Target, sdz-33, an F-box associated domain-containing protein from Caenorhabditis elegans: MATVPFPILCLPDFVLQKSLKLMGVVEHLCLSILSKNIKQLIATLKGYPKCFSFKFVPFTSLTVVGERFKHFSFRFDIDESSQNANLRSYTDEGTYITLTVPGFTVKHWIEHVAYVLCRNNSIKLVLWEPNIDEVYEIVKDMRTVEVVIVSSEIQSCHLLKLFPSLRYLGVYKAPISAQILTYNLLHLEVKTKVTLNDILISNCSNFSISGNDVSDKELNFFMRSWIKGSNPRLTKFYIRNSLRVRDPYLETVLFQNIDYIETHKKIYWRTFEISRPDGTKADVMWDPLYNSYFNMTVQH

Starting binder, a 119-residue nanobody: QVQLVESGGGLVQPGGSLRLSCAASGFTFSSYAMTWVRQAPGKGPEWIAVITEGGSTMRTDSTKGRFTISRDNAKNTLYLQMTSLKPEDTALYYCAKGSPWSGRYMDYRGPGTQVTVSS

Predicted starting complex, target first:
Amino acid sequence: MATVPFPILCLPDFVLQKSLKLMGVVEHLCLSILSKNIKQLIATLKGYPKCFSFKFVPFTSLTVVGERFKHFSFRFDIDESSQNANLRSYTDEGTYITLTVPGFTVKHWIEHVAYVLCRNNSIKLVLWEPNIDEVYEIVKDMRTVEVVIVSSEIQSCHLLKLFPSLRYLGVYKAPISAQILTYNLLHLEVKTKVTLNDILISNCSNFSISGNDVSDKELNFFMRSWIKGSNPRLTKFYIRNSLRVRDPYLETVLFQNIDYIETHKKIYWRTFEISRPDGTKADVMWDPLYNSYFNMTVQH
Amino acid sequence: QVQLVESGGGLVQPGGSLRLSCAASGFTFSSYAMTWVRQAPGKGPEWIAVITEGGSTMRTDSTKGRFTISRDNAKNTLYLQMTSLKPEDTALYYCAKGSPWSGRYMDYRGPGTQVTVSS
């Protein structure tokens, strides 16, 4: 089938900008290598309002994540002798186009994609058994605000040394370390095994846990510890329980030896308020029927 | 004034290779993106590969990575290296000034060179 695309580059700049706003990520990447002027024009669209992070996986691919969870994946074909890299992109119809820019390595492509598609030159790294020093060399000139460790063993002190301004960290498969738990993160997301002690020593502001079996007795101990002053930076604590059916949390166990006020009661979720002696309050909510989550949010 | 003259086509067996050339004159070659297009019998034109003035390239998946576009600005010449040729690659191949997204790339094209892949 012969394909002759619309001749968008012959349009006046203001019409061209309107037309570009209707296009997707792959079209923007294709057009962005055609000239410096078109690259700059696409970058001035302020990126995608719904695209605010990159996922960086092993050196063979890059994922751009937009709002509403739409993902755009790119594969690198790397010439080992020159380190030049081709970028393969997929269209919505399942076909793909190969892009080549003379002298572009993986680092050049990541910088280009960030410049064209993202605001603030920021990326989210998704680390899948990488050499962390090689990853650092690629991204050191970028504003890296988020790291997710998926399936690799990375020494925590080395990671924190390379990324001292780290705000968001996800640990999906590797065991979590005390260095990470006690670090002053804005957000810590864990999909690996977490013990009650790990929860108690954590120093992040937002703590999200998935795929763990934290019991109502353990949550009771955590809440009693919080009332006594544990987790002083914590503003939100969230558990998404295992997909497997488990016993629902019991109100009498959860709140044993805890003064509380029930603030909302529905079939699928109930909301309670607990307080520290200094008057600091937290909202507690869980799913009493299916036990699918537990949430505690500190009021301020 | 714009002239594009293709050469290097011919009859070749499946699995063979050809290198197509496009000699350009009548414009500043180094200032424009260039495109290879093919048109098989009874079908419409299909762009295959684009090369920018700076040497960046774009190619469609229809050729499965077997075709490579290049340019020599000193010789005002565009090239298409074709490998692992198949009968379905039989077509008239021509070069065009500009990219598929410019409004004039089909206006400035050569007469083409025939590539026939047959056993």

Residues are numbered sequentially along each chain, not by an antibody scheme. All structures and binding outcomes here are computed, and none has been measured.

The site has two parts. A hydrophobic patch around target I8, L9, L31 and L34 receives W101 from the binder's CDR3 loop. Beside it, a target strand pairs with CDR2: binder T57 and R59 make backbone hydrogen bonds to target T100 and T98. Binder M58 spans the two parts. Each variant is built on the baseline, the best design so far, and compared with it.

## Variant 1: G54Y/S56V/S99D/S102K

With G54Y/S56V/S99D/S102K, the binder is predicted to grip the target worse, so the starting design remains the baseline. Binder S56 originally rests on target V101, while S99 and S102 graze target L9. Placing charges beside that leucine may be costly, but the variant has no reliable pose to confirm this.

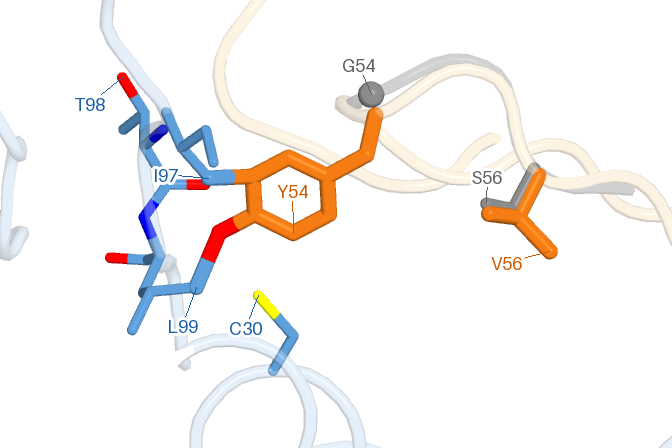
G54Y/S56V with the old binder overlaid on the new pose, showing old side chains in gray, new ones in orange and target C30, I97, T98 and L99 in blue. These views use one predicted model apiece and draw its polar contacts as dashes; the text goes by what most predictions agree on, which may be fewer bonds.

## Variant 2: T52D/T57V/P100M/W101F/Y105F

The set T52D/T57V/P100M/W101F/Y105F is computed to reduce affinity and is dropped. It shrinks binder W101, the main contact with the hydrophobic patch, and puts a charge where T52 meets target L34. Either could hurt, but five mutations and an uncertain pose leave the cause open.

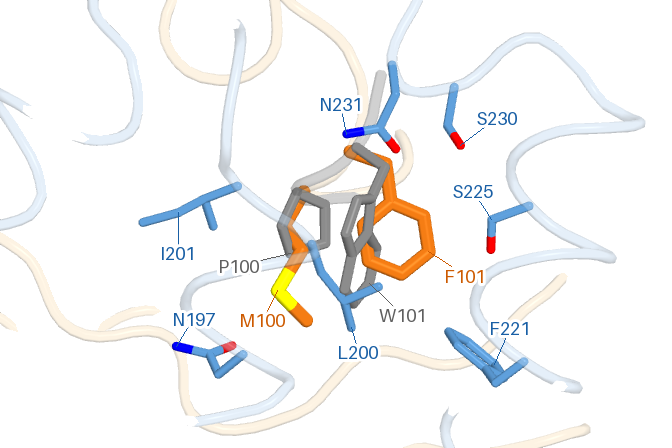
W101F/P100M with the old binder overlaid on the new pose, near target L200, I201 and F221.

## Variant 3: Y32S/T52S/E53S/S99V/R104S

Following Y32S/T52S/E53S/S99V/R104S, the binder is expected to bind far more tightly, and this becomes the baseline. Binder V99 packs against target L9, which serine only brushes, and S104 reaches target P7. Binder S52 keeps the contact with target L34, while S32 and S53 have no steady partners.

Elsewhere, binder V50 gains target L34 and S56 hydrogen-bonds to the backbone of target I33, although binder W101 loses its backbone bonds. Smaller side chains may let CDR2 settle closer, but no single mutation can take the credit.

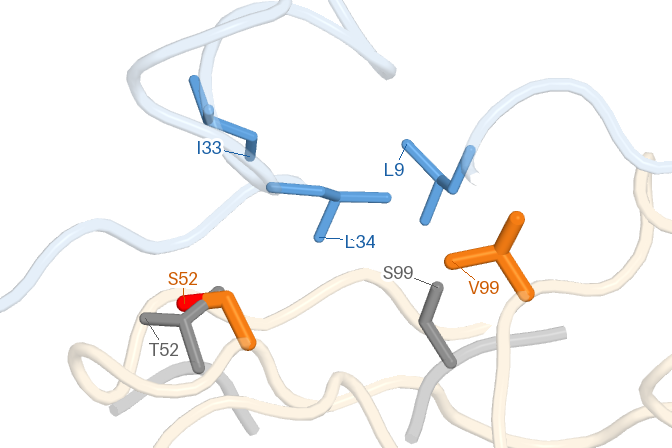
T52S/S99V with target L9, I33 and L34.

## Variant 4: V99L/G103Y

With V99L/G103Y, the modelled grip is worse, and the baseline stands. Binder residue 99 trades target L9 for L34, and the new tyrosine lies against target P7. The pose shifts, and a salt bridge between binder D61 and target R88 disappears. New local contacts can evidently come with losses farther away.

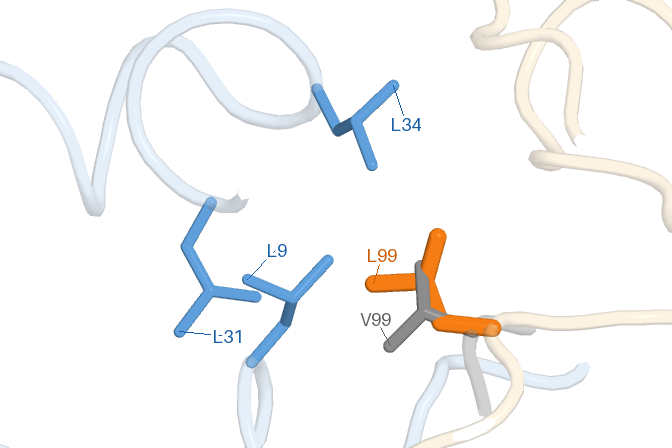
V99L with target L9, L31 and L34.

## Variant 5: A33Y/V99S/S104D

The prediction for A33Y/V99S/S104D is a large loss of affinity, so it is discarded. In the baseline, binder A33 has no steady contact, while V99 and S104 touch target L9 and P7. The variant cannot be placed with confidence, so its contacts offer no explanation.

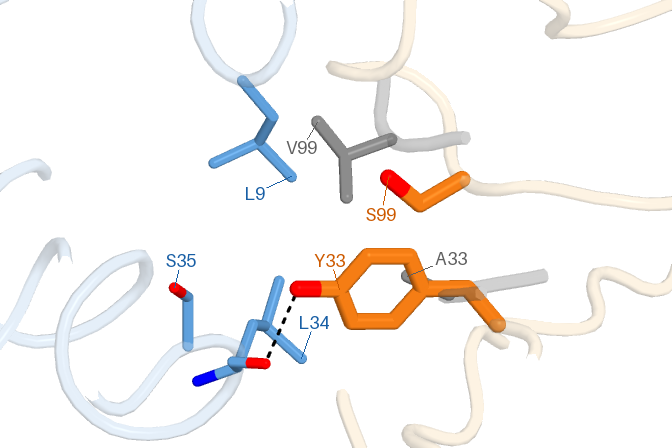
A33Y/V99S with target L9, L34 and S35.

## Variant 6: A33V/V99S/S104D

Following A33V/V99S/S104D, predicted binding is slightly tighter, and all three mutations are carried forward. Binder V33 grazes target L34, and positions 99 and 104 loosen their contacts, while binder M58 exchanges target I97 for I33 and L34.

This variant differs from the previous one only at binder position 33, so that large loss traces to tyrosine in place of valine. The ring is probably too bulky there.

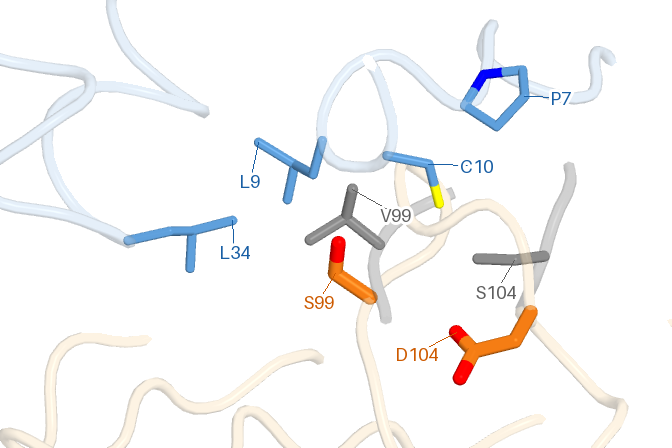
V99S/S104D with target P7, L9, C10 and L34.

## Variant 7: G55M

With G55M, the binder is predicted to grip about the same, and glycine stays. Methionine, like glycine, only skims target P102, so the added hydrophobic surface seems to find little to cover. Contacts gained elsewhere bring no clear benefit.

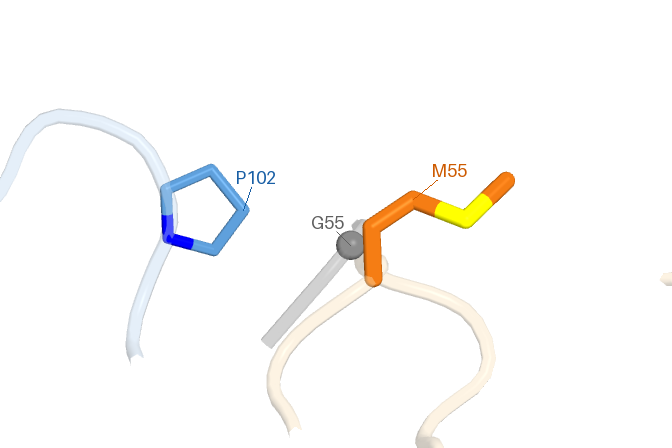
G55M with target P102.

## Variant 8: K97R/S99V/M106F

The combination K97R/S99V/M106F is computed to be affinity-neutral and is not kept. Binder positions 97 and 106 have no steady target contact before or after. Binder V99 regains target L9, but M58 loses target I33 and W101 loses target L34, so gains and losses may cancel.

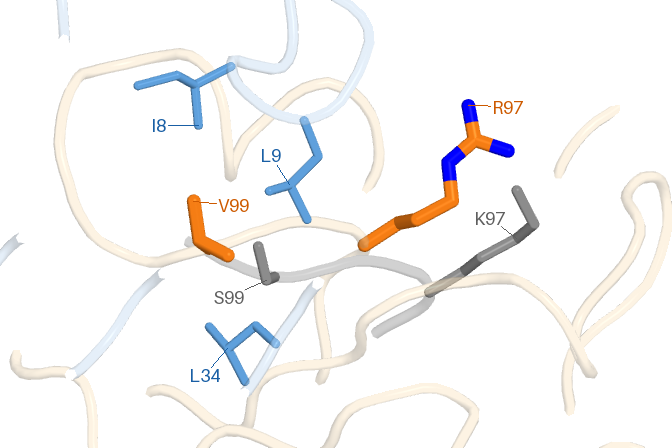
S99V/K97R with target I8, L9 and L34.

## Variant 9: V50T/M58F/S99V

Following V50T/M58F/S99V, the binder is expected to bind far less tightly, and the baseline holds. No dependable pose emerges. Valine at binder position 99 is tolerated in other variants, which casts suspicion on the other two mutations. Flexible binder M58 fits against target C30, I33 and L34, where a rigid ring may not, and V50T adds polarity near target L34.

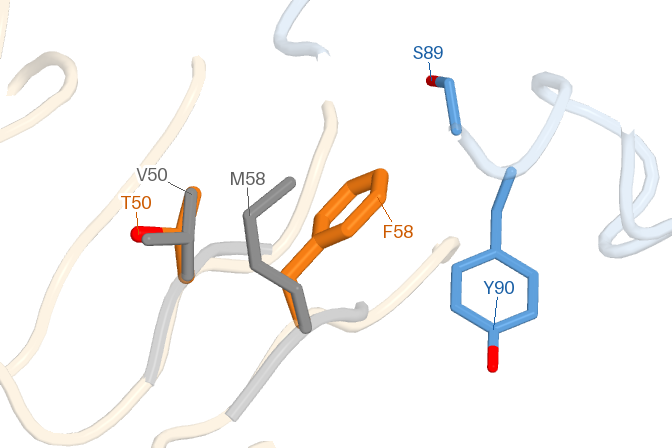
M58F/V50T with the old binder overlaid on the new pose, near target S89 and Y90.

## Variant 10: S56N

With S56N, the modelled grip is about the same, so serine remains. Both side chains lie against target I33 and V101, and asparagine also hydrogen-bonds to the backbone of that isoleucine. Either small polar residue appears to suit this spot.

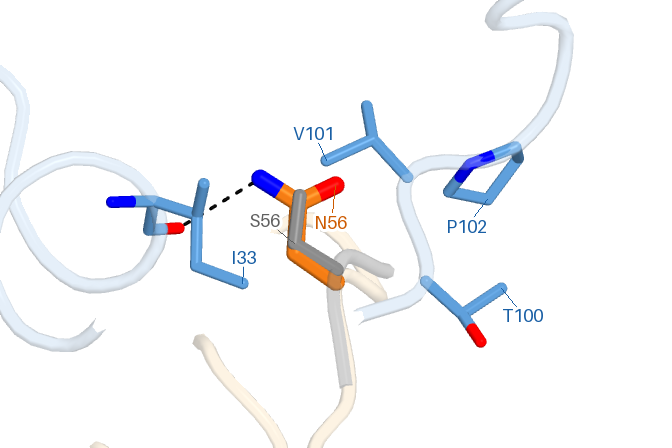
S56N with target I33, T100, V101 and P102.

## Variant 11: T57I

T57I is predicted to reduce affinity and is dropped. The backbone hydrogen bond to target T100 survives, but the neighbors suffer: binder M58 loses target I33, and R59 stops packing against target T98. The larger, nonpolar side chain may disturb how this stretch lies along the target strand.

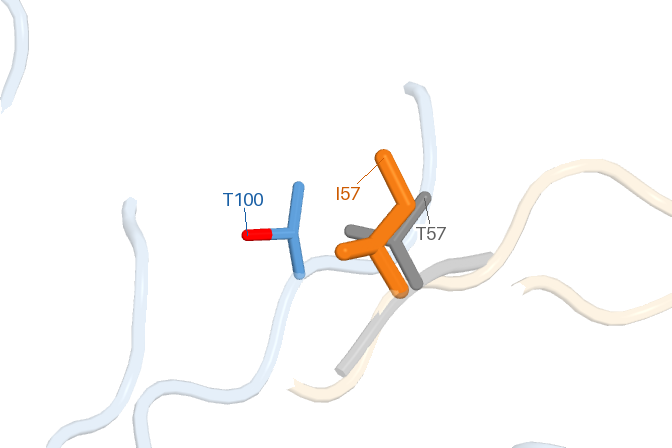
T57I with target T100.

## Variant 12: S99F

Following S99F, computed binding is slightly tighter, and phenylalanine joins the baseline. Where serine merely brushes the hydrophobic patch, the ring contacts target I8, L9, L31 and L34. Covering these aliphatic side chains plausibly supplies the gain. The pose also shifts, and binder M58 and W101 both lose target L34, which may be why the gain is small.

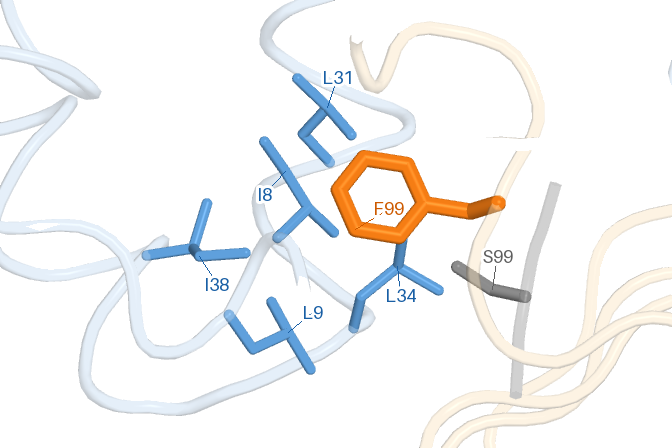
S99F with target I8, L9, L31, L34 and I38.

## Variant 13: F99V/S102F

With F99V/S102F, the binder is predicted to grip about the same, and the baseline is unchanged. Binder V99 retains only target L31. Meanwhile F102 extends beyond serine's contact with target I8 to reach L16, M23 and L31. The ring added at one position seems to compensate for the ring removed at the other.

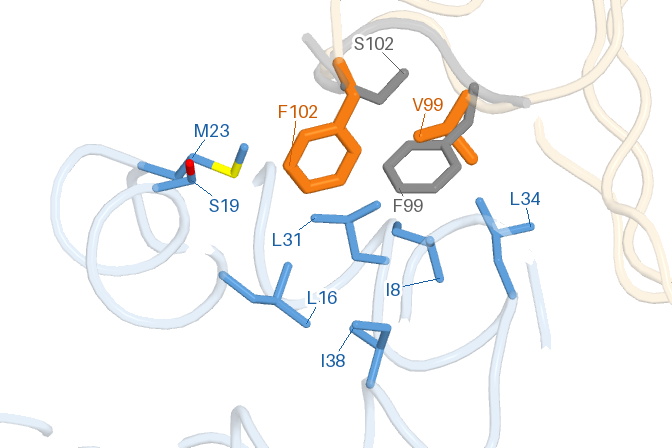
F99V/S102F with target I8, L16, M23, L31 and L34.

## Variant 14: G54I/S56M/M58Y/K97M

The set G54I/S56M/M58Y/K97M is computed to reduce affinity sharply and is discarded. It removes the binder S56 hydroxyl, which can bond to the backbone of target I33, and replaces M58, which rests on target C30 and L99. As in variant 9, an aromatic residue at binder position 58 accompanies a large loss and an unreliable pose, though neither variant isolates it.

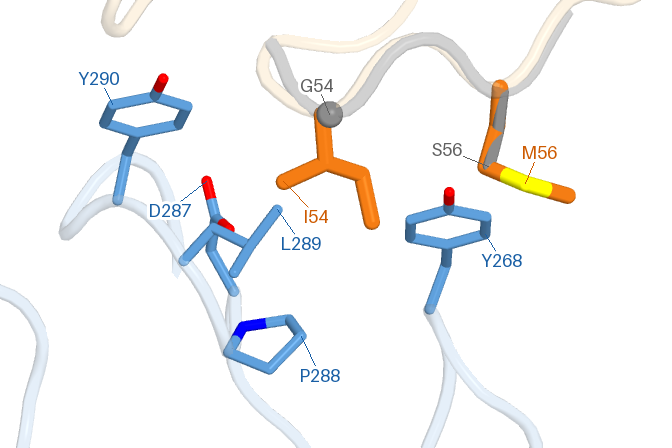
G54I/S56M with the old binder overlaid on the new pose, near target Y268, D287, L289 and Y290.

## Variant 15: V33I/F99I/S102F/G103Q/D104H

Following V33I/F99I/S102F/G103Q/D104H, the binder is expected to bind slightly more tightly, and all five mutations enter the baseline. Binder I33 keeps target L9 and adds L34. Binder I99 holds target L31 and L34 but gives up I8 and L9, while F102 covers target I8, M23 and L31. Binder Q103 and H104 make no steady contact.

Binder V50 and M58 also regain target L34. Sharing the patch among several hydrophobic side chains may work better than concentrating contacts on F99, although the mutations cannot be judged separately.

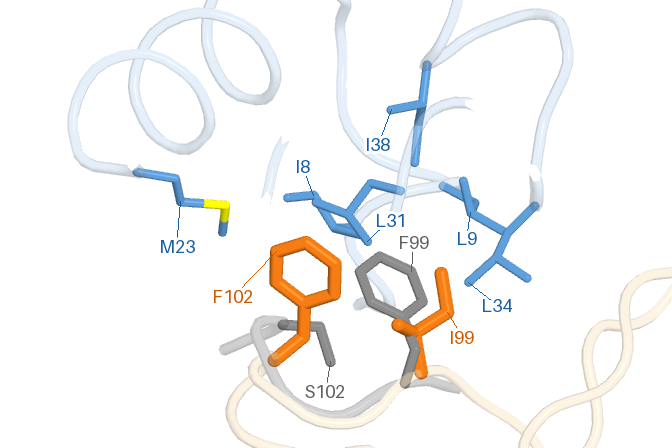
F99I/S102F with target I8, L9, M23, L31 and L34.

## Variant 16: W101H

With W101H, the modelled grip is about the same, and tryptophan stays. By now binder W101 lies against target E27, C30, L31 and I97. In a shifted pose, histidine touches target M23 and E27 and forms a backbone hydrogen bond with target P7. New contacts from binder T35 and V37 to target I8 may help offset the smaller ring.

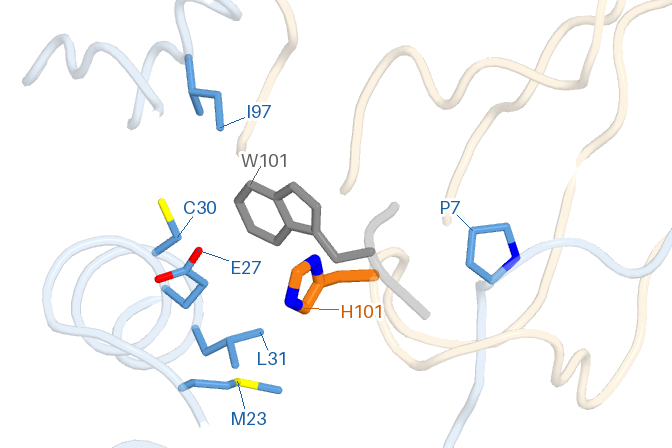
W101H with target P7, M23, E27, C30, L31 and I97.

## Variant 17: Q103R/H104D/Y105W

Q103R/H104D/Y105W is predicted to be affinity-neutral and is not adopted. None of the old residues steadily touches the target. Binder R103 now makes a backbone bond with target I8 and leans on L9, and W105 meets target P7. However, the pose moves and binder M58 and I99 lose target L34, apparently trading central contacts for peripheral ones.

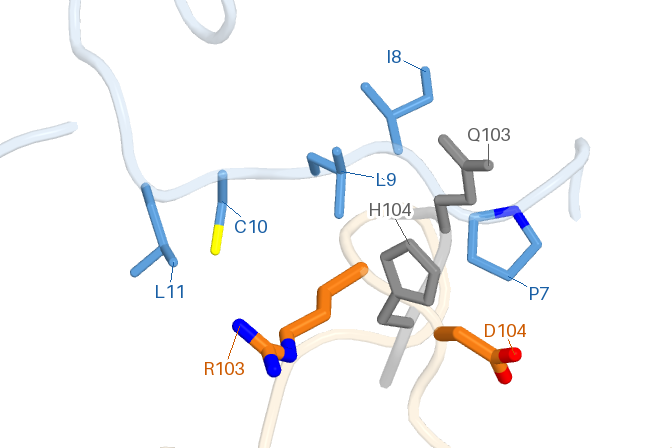
Q103R/H104D with the old binder overlaid on the new pose, near target P7, I8, L9, C10 and L11.

## The resulting design

The best design overall is variant 15: QVQLVESGGGLVQPGGSLRLSCAASGFTFSSSIMTWVRQAPGKGPEWIAVISSGGSTMRTDSTKGRFTISRDNAKNTLYLQMTSLKPEDTALYYCAKGIPWFQHYMDYRGPGTQVTVSS

It carries Y32S/A33I/T52S/E53S/S99I/S102F/G103Q/R104H relative to the start. It is predicted to bind far better than the starting nanobody, with moderate confidence in the modelled interface.

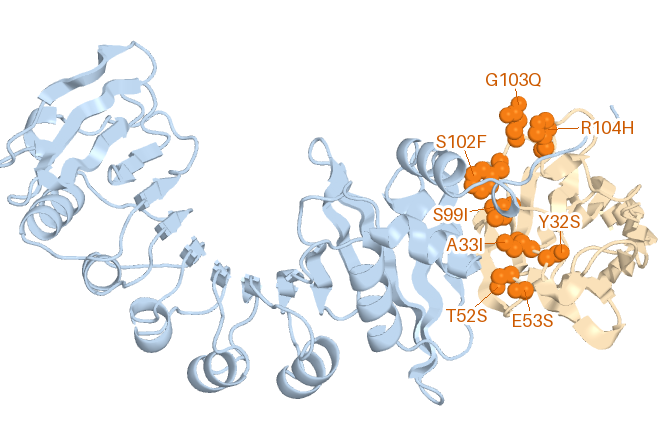
The whole final complex, with the target in pale blue, the binder in pale orange and side chains that differ from the start as orange spheres.

## What this target wants

The predictions favor broad hydrophobic coverage of the target patch formed by I8, L9, M23, C30, L31 and L34. On the binder, that means aliphatic residues at 33 and 50, methionine at 58, isoleucine or phenylalanine at 99, and rings at 101 and 102. Histidine serves about as well as tryptophan at 101, and the support for F102 comes only from combined mutations.

They also favor keeping the backbone pairing of binder T57, R59 and D61 with target T100, T98 and Y96, along with a small polar residue at binder position 56 that can bond to the backbone of target I33.

The clearest things to avoid in the binder are tyrosine at 33 and isoleucine at 57. Aromatics at 58 and charges facing the hydrophobic patch are suspect, on less direct evidence. Extra bulk at binder position 55 and added contacts from 103 to 105 bring no clear predicted gain by themselves, so weigh each new contact against what the rest of the interface gives up.